# A nanobody against a Legionella prophage regulatory protein-like protein

The target, a prophage regulatory protein-like protein from Legionella: MTDLQEPQIYYMKDVKQLTRRSPLTLRRWWEKGKFPKPTKLHSSVLAWNAATIHRWLDENVPETNHDE

The starting nanobody, numbered sequentially along its chain: QVQLQESGGGTVQPGGSLKLSCSAAPEDFEDAFGMGWFRQAPGQEREFVAGISLVGGNTYYADSVKGRFTISRDNAMNAVYLQMNSVKAEDTAVYYCAARDNGGRPVSEEDYDYWGQGTQVTVSS

The two are predicted to dock like this:
Amino acid sequence: MTDLQEPQIYYMKDVKQLTRRSPLTLRRWWEKGKFPKPTKLHSSVLAWNAATIHRWLDENVPETNHDE
Amino acid sequence: QVQLQESGGGTVQPGGSLKLSCSAAPEDFEDAFGMGWFRQAPGQEREFVAGISLVGGNTYYADSVKGRFTISRDNAMNAVYLQMNSVKAEDTAVYYCAARDNGGRPVSEEDYDYWGQGTQVTVSS
Repeated sequence: MTDLQEPQIYYMKDVKQLTRRSPLTLRRWWEKGKFPKPTKLHSSVLAWNAATIHRWLDENVPETNHDE
Repeated sequence: QVQLQESGGGTVQPGGSLKLSCSAAPEDFEDAFGMGWFRQAPGQEREFVAGISLVGGNTYYADSVKGRFTISRDNAMNAVYLQMNSVKAEDTAVYYCAARDNGGRPVSEEDYDYWGQGTQVTVSS
């Protein structure tokens, strides 16, 4: 279980910038299990735990970009 | 079902330059995790040349081409390019563009799911 105190949260705009993929592509990917699923916050805002996104990047783009 | 279209092959003198292109349909390019170039000379196994992760943009090069070849992406054209500079006779080969729809290192041939038909590059004096 992730400790919720002040983990960095990423929104779609952050994930788009980090992955350089469109929202439609990211949605197709998470629906196929190829990308982490977001949590839907109040009404329609999608969010991810930033640590989850960075872990996914490390696993899928192994030459790391230190400290983005 | 991903269709990759290579172009730009031909004959070039030692020390010269050549630019290879590989394009895909917009949806296929947008869905790819990465693309790369491999080459195969007669009687040899296919070997990695250069790769790019379309997620994020990291590039990878075989030691034999570092400093001479550059891989780049053109999202508007749904393409990647291989700029070959300072070419040598040992660069003569059929060059294959490849794409992968899963994560992993771009250098591993077994991680690539789709392959172009190849384009001949001949370095001759």

All structures here are computed, and every verdict on binding comes from a prediction about the interface, not from a measurement.

## Round 1: F33→E

Computed binding goes down with F33→E in CDR1. The phenylalanine rests against the target's W29, K34, W56 and N60, whereas the glutamate variant cannot be placed reliably. A carboxylate is probably a poor substitute for an aromatic ring beside tryptophans, even with a lysine nearby.

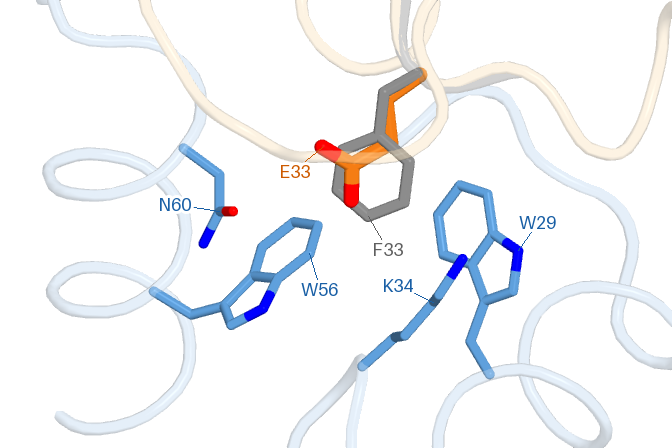
F33→E laid onto the earlier pose, with the old side chain gray, the new one orange and the target's W29, K34, W56 and N60 blue. Here and below, any dashes link polar atoms that lie close in one sampled model; the text goes by what most predictions agree on, which may be fewer bonds.

## Round 2: E30→D/N58→R

The double swap E30→D/N58→R is superior by the score and becomes the incumbent. In CDR1, E30 hydrogen-bonds to the target's R21, S22 and T25. The shorter D30 gives up S22, keeps bonds to the other two and forms a salt bridge with R28.

In CDR2, N58 only leans on the target's V61, while R58 also bonds to that residue's backbone and lies along E63, an acidic neighbor suited to arginine. Elsewhere, the binder's F33 trades target K34 for V61, and its Y60 and R105 reach target N65 and D67, respectively. Neither swap can be credited alone.

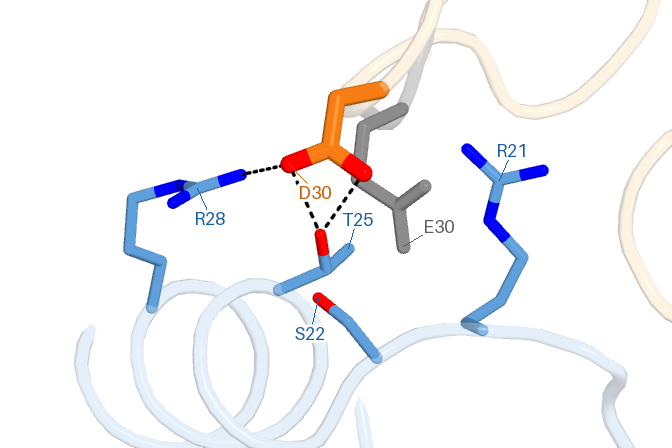
E30→D with the target's R21, S22, T25 and R28.

## Round 3: G56→R

G56→R in CDR2 is expected to hurt badly. The glycine makes a backbone-to-backbone hydrogen bond with the target's T19, and with arginine no dependable pose emerges. So close a main-chain approach may leave little room for a side chain.

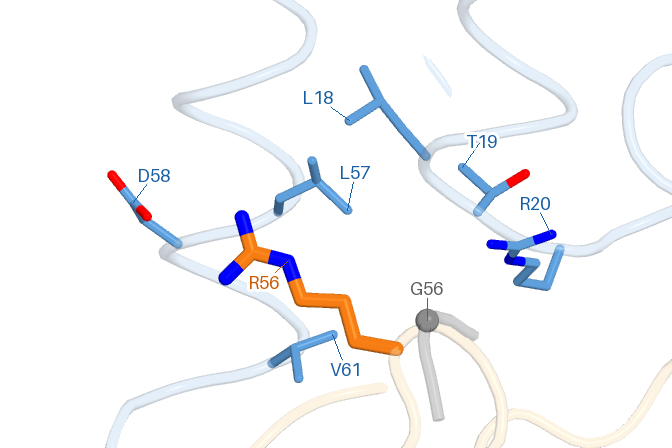
G56→R with the target's L18, T19, R20, L57, D58 and V61.

## Round 4: S53→I

With S53→I in CDR2, the design is inferior by the score. Serine only grazes the target's V61, and isoleucine packs against it. The binder's R105 also picks up target P62, but its F33 loses V61 and its Y60 loses P62 and N65. The added bulk seems to displace contacts worth more than those it brings.

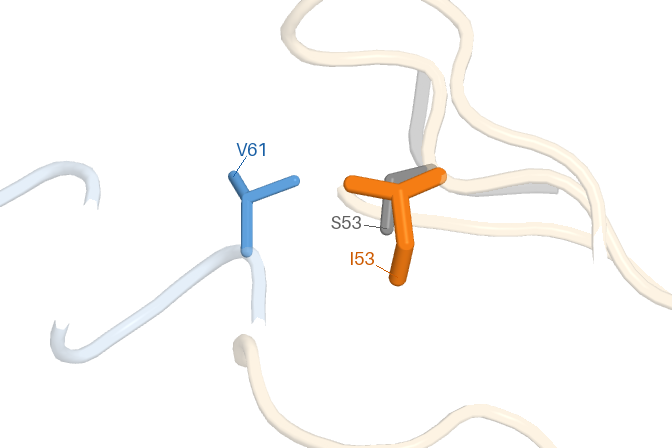
S53→I with the target's V61.

## Round 5: G103→Y

Computed binding falls sharply with G103→Y in CDR3. The glycine scarcely meets the target's N60, and the tyrosine variant has no trustworthy pose. The neighboring binder residue, G104, bonds to the backbone of N60, so a large ring could disturb that part of the loop.

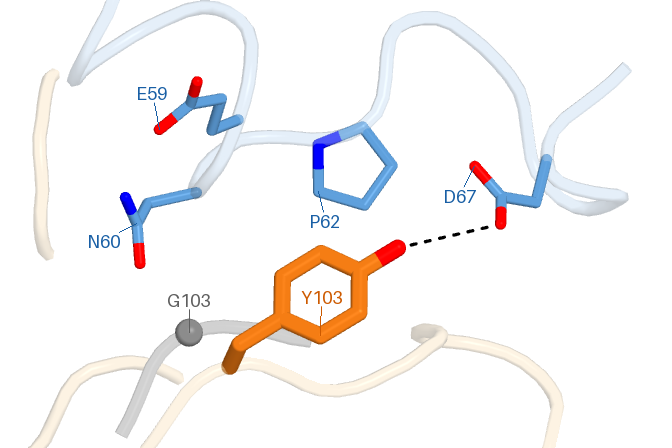
G103→Y with the target's E59, N60, P62 and D67.

## Round 6: L54→V

L54→V in CDR2 is far inferior by the score. L54 hydrogen-bonds through its backbone to the target's R21, and the valine variant cannot be positioned with confidence. Valine has the same backbone atoms, so the contact alone does not explain the loss. The loop may depend on leucine's shape.

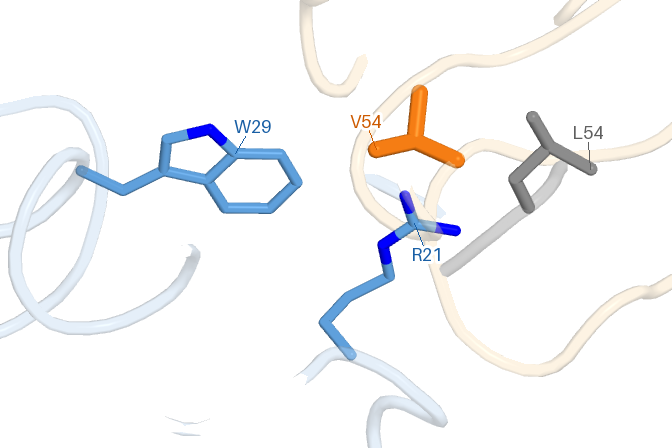
L54→V laid onto the earlier pose, with the target's R21 and W29.

## Round 7: S53→R

S53→R is expected to hurt severely. Serine's faint contact with the target's V61 gives way to a complex with no reliable arrangement. Together with the isoleucine result, this suggests that binder position 53 needs to stay small.

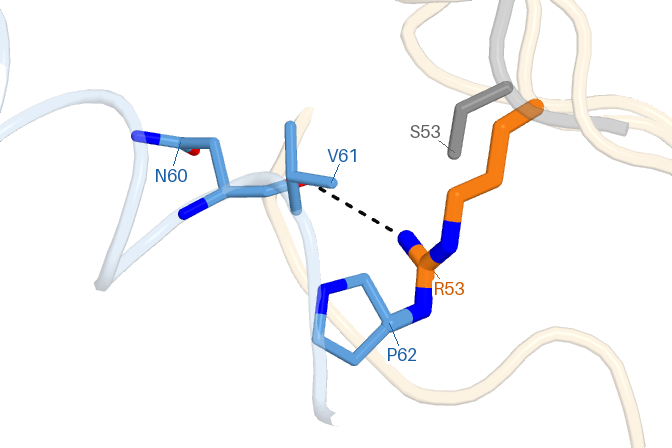
S53→R with the target's N60, V61 and P62.

## Round 8: G103→I

G103→I lowers computed binding. Where glycine brushes the target's N60, isoleucine leaves the pose uncertain, as tyrosine did. Glycine's small size or flexibility may matter more here than its direct contact.

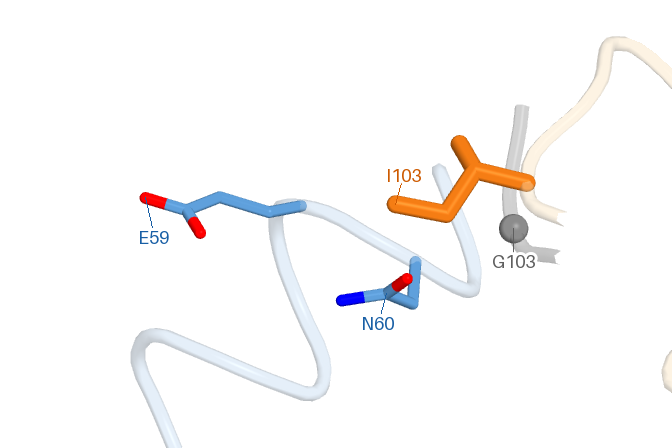
G103→I with the target's E59 and N60.

## Round 9: R105→G

Computed binding goes down when R105→G removes a CDR3 side chain. The arginine lies against the target's D67 and forms a salt bridge with it, while glycine holds no lasting contact. The binder's F33 also loses target V61, and its Y60 and Y61 lose N65. A side chain here appears to help seat the binder along the target's C-terminal stretch.

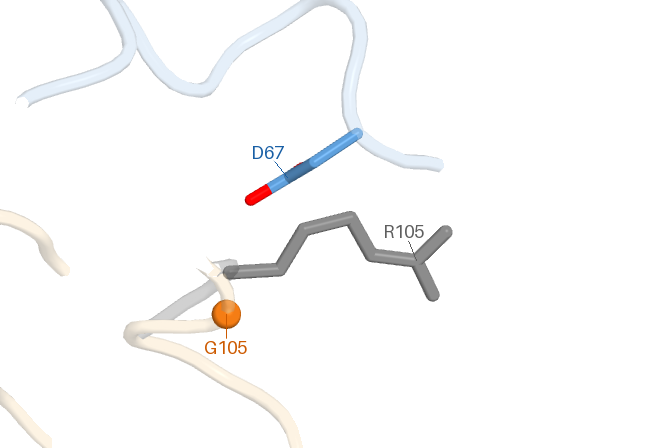
R105→G with the target's D67.

## Round 10: L54→E/R58→D

L54→E/R58→D is much inferior by the score. In the incumbent, the L54 backbone bonds to target R21, and R58 engages target V61 and E63. The doubly acidic CDR2 yields no credible pose. Aspartate could be repelled by E63, and glutamate may fail to fill leucine's role, but the effects cannot be separated.

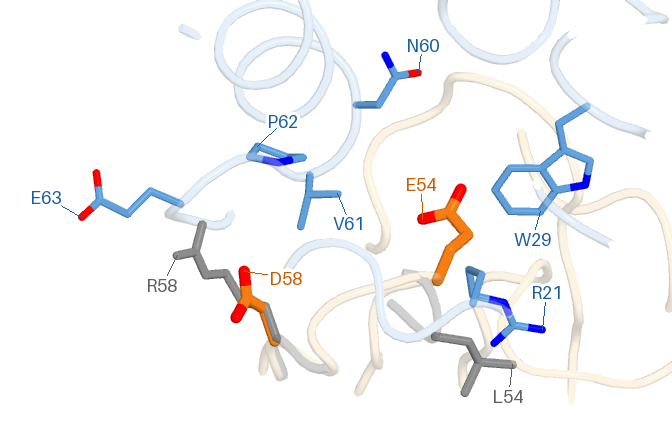
L54→E/R58→D laid onto the earlier pose, with the target's R21, W29, N60, V61, P62 and E63.

## Round 11: A32→F

Computed binding goes up with A32→F in CDR1, and this variant takes over as the incumbent. Alanine and phenylalanine alike make only glancing contact with the target's R21 and W29. Meanwhile, the binder's F33, Y61 and R105 lose their contacts with target V61, N65 and D67, respectively. The contacts do not account for the gain, though the ring might steady the binder's own loop.

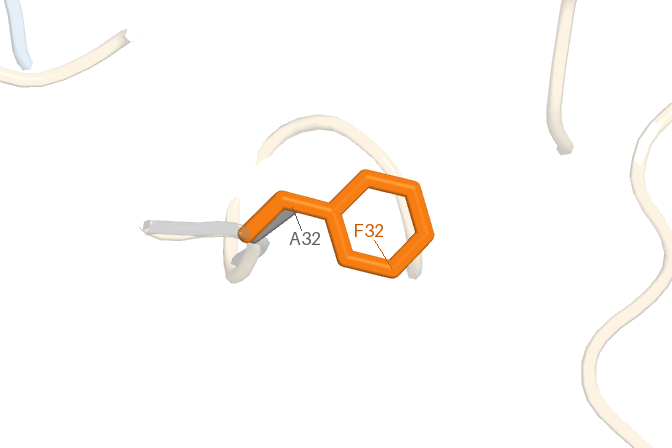
A32→F, with no target residue near enough to be drawn.

## Round 12: G56→R

On the new incumbent, G56→R again sends computed binding steeply down. Glycine still pairs with the backbone of the target's T19, and the arginine variant has no convincing pose. The change in CDR1 has not made this site more tolerant.

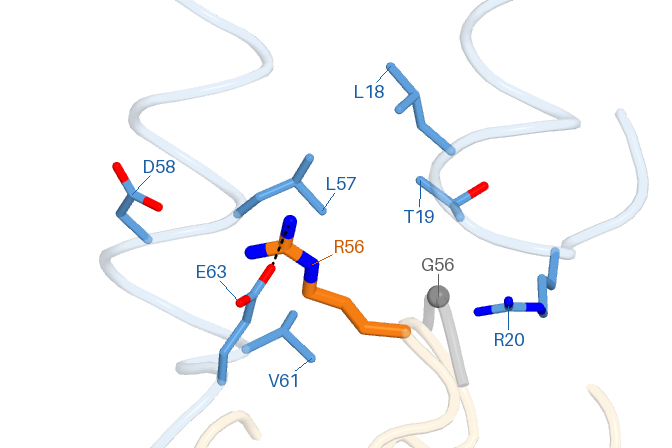
G56→R with the target's L18, T19, R20, L57, D58, V61 and E63.

## Round 13: V55→W/R58→I

The CDR2 pair V55→W/R58→I is expected to hurt greatly. V55 nestles among the target's T19, R21, W29, W56 and V61, while R58 lies against V61 and E63. After the swaps, the binder cannot be placed securely. Tryptophan may overfill the valine's niche, and isoleucine lacks arginine's reach and charge, so either or both could be responsible.

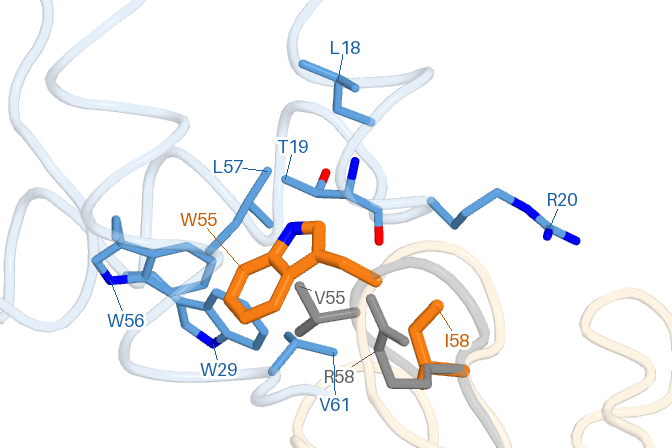
V55→W/R58→I laid onto the earlier pose, with the target's L18, T19, R20, W29, W56, L57 and V61.

## Round 14: G56→S

G56→S proves far inferior by the score. The backbone bond to the target's T19 is replaced by no dependable pose at all. Since serine is small and neutral, arginine's length and charge cannot be the whole story. The site probably needs glycine's close approach, or a backbone conformation that other residues adopt poorly.

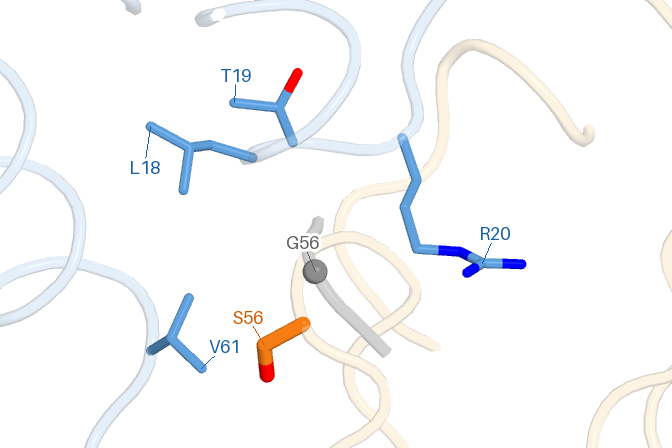
G56→S with the target's L18, T19, R20 and V61.

## Round 15: R105→L

R105→L is expected to help and is carried forward. In the incumbent, arginine has already lost the target's D67 and only skims P62. Leucine packs against that proline, and the binder's F33 regains target V61. A nonpolar side chain plausibly suits the proline ring better than an arginine without its charge partner.

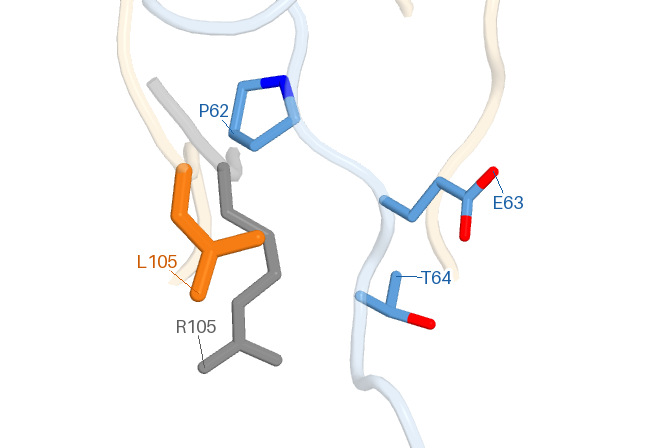
R105→L with the target's P62, E63 and T64.

## Round 16: G56→R

With L105 in place, G56→R cuts computed binding drastically. This time there is a pose to read: arginine packs against the target's L57 and V61, but glycine's backbone bond to T19 is gone. The binder's D30 loses its backbone bond to target T25, its V55 loses R21, and its F33 exchanges V61 for K34. Fitting a side chain here apparently shifts both CDR1 and CDR2.

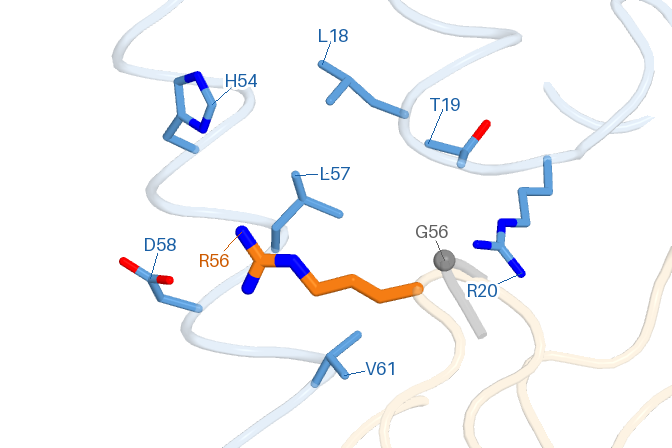
G56→R with the target's L18, T19, R20, H54, L57, D58 and V61.

## Round 17: L105→V

L105→V leaves computed binding about level, so the incumbent keeps leucine. Both side chains rest on the target's P62, and valine also touches T64 with no evident benefit. Either aliphatic residue seems sufficient to cover the proline.

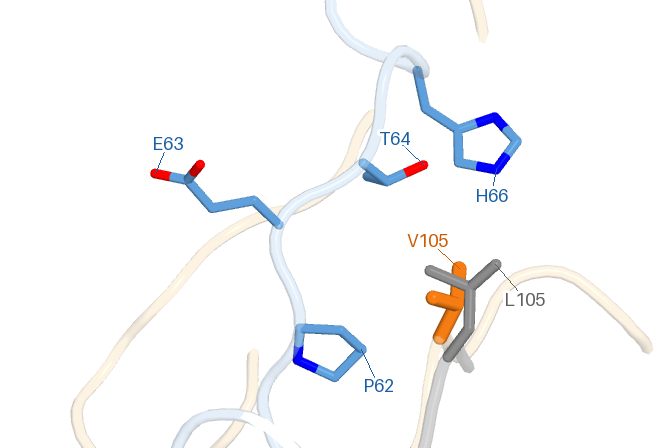
L105→V with the target's P62, E63, T64 and H66.

## The resulting design

The best design overall carries E30→D/A32→F/N58→R/R105→L. It is far superior to the start by the score, although its predicted interface is only moderately certain.

Its sequence: QVQLQESGGGTVQPGGSLKLSCSAAPEDFDDFFGMGWFRQAPGQEREFVAGISLVGGRTYYADSVKGRFTISRDNAMNAVYLQMNSVKAEDTAVYYCAARDNGGLPVSEEDYDYWGQGTQVTVSS

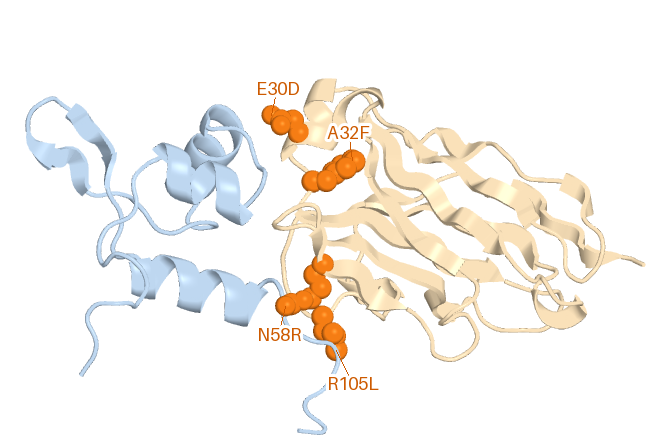
The whole final complex, with the target pale blue, the binder pale orange and the side chains that differ from the start as orange spheres.

## What this target wants from a binder

The predictions favor a nonpolar core over the target's W29, W56 and V61, supplied by an aromatic ring at binder position 33 and a compact valine at 55. They also favor leucine or valine at binder position 105, against target P62.

Main-chain hydrogen bonds surround that core. The backbones of binder F29 and D30 bond to target R21, with D30 also reaching T25, while binder G56, D101 and G104 bond to target T19, K34 and N60, respectively.

Charges are matched at the edges. Binder D31, never swapped, forms a salt bridge with target R28 and a hydrogen bond with W29. Binder R58, favored jointly with D30, bonds to the backbone of target V61 and lies beside E63. Next to it, binder Y60 engages target P62 and T64. Framework R73 remains close to the like-charged target R21, a possible weakness left untested.

Within the binder, the predictions favor keeping glycine at 56 and 103, serine at 53 and leucine at 54, and they prefer phenylalanine to alanine at 32 for reasons the contacts leave open. They argue against an acid at 33, removing the side chain at 105, and the paired CDR2 swaps that acidify 54 and 58 or enlarge 55 while discarding R58. Most consistently, they disfavor adding bulk where the binder's backbone runs close to the target.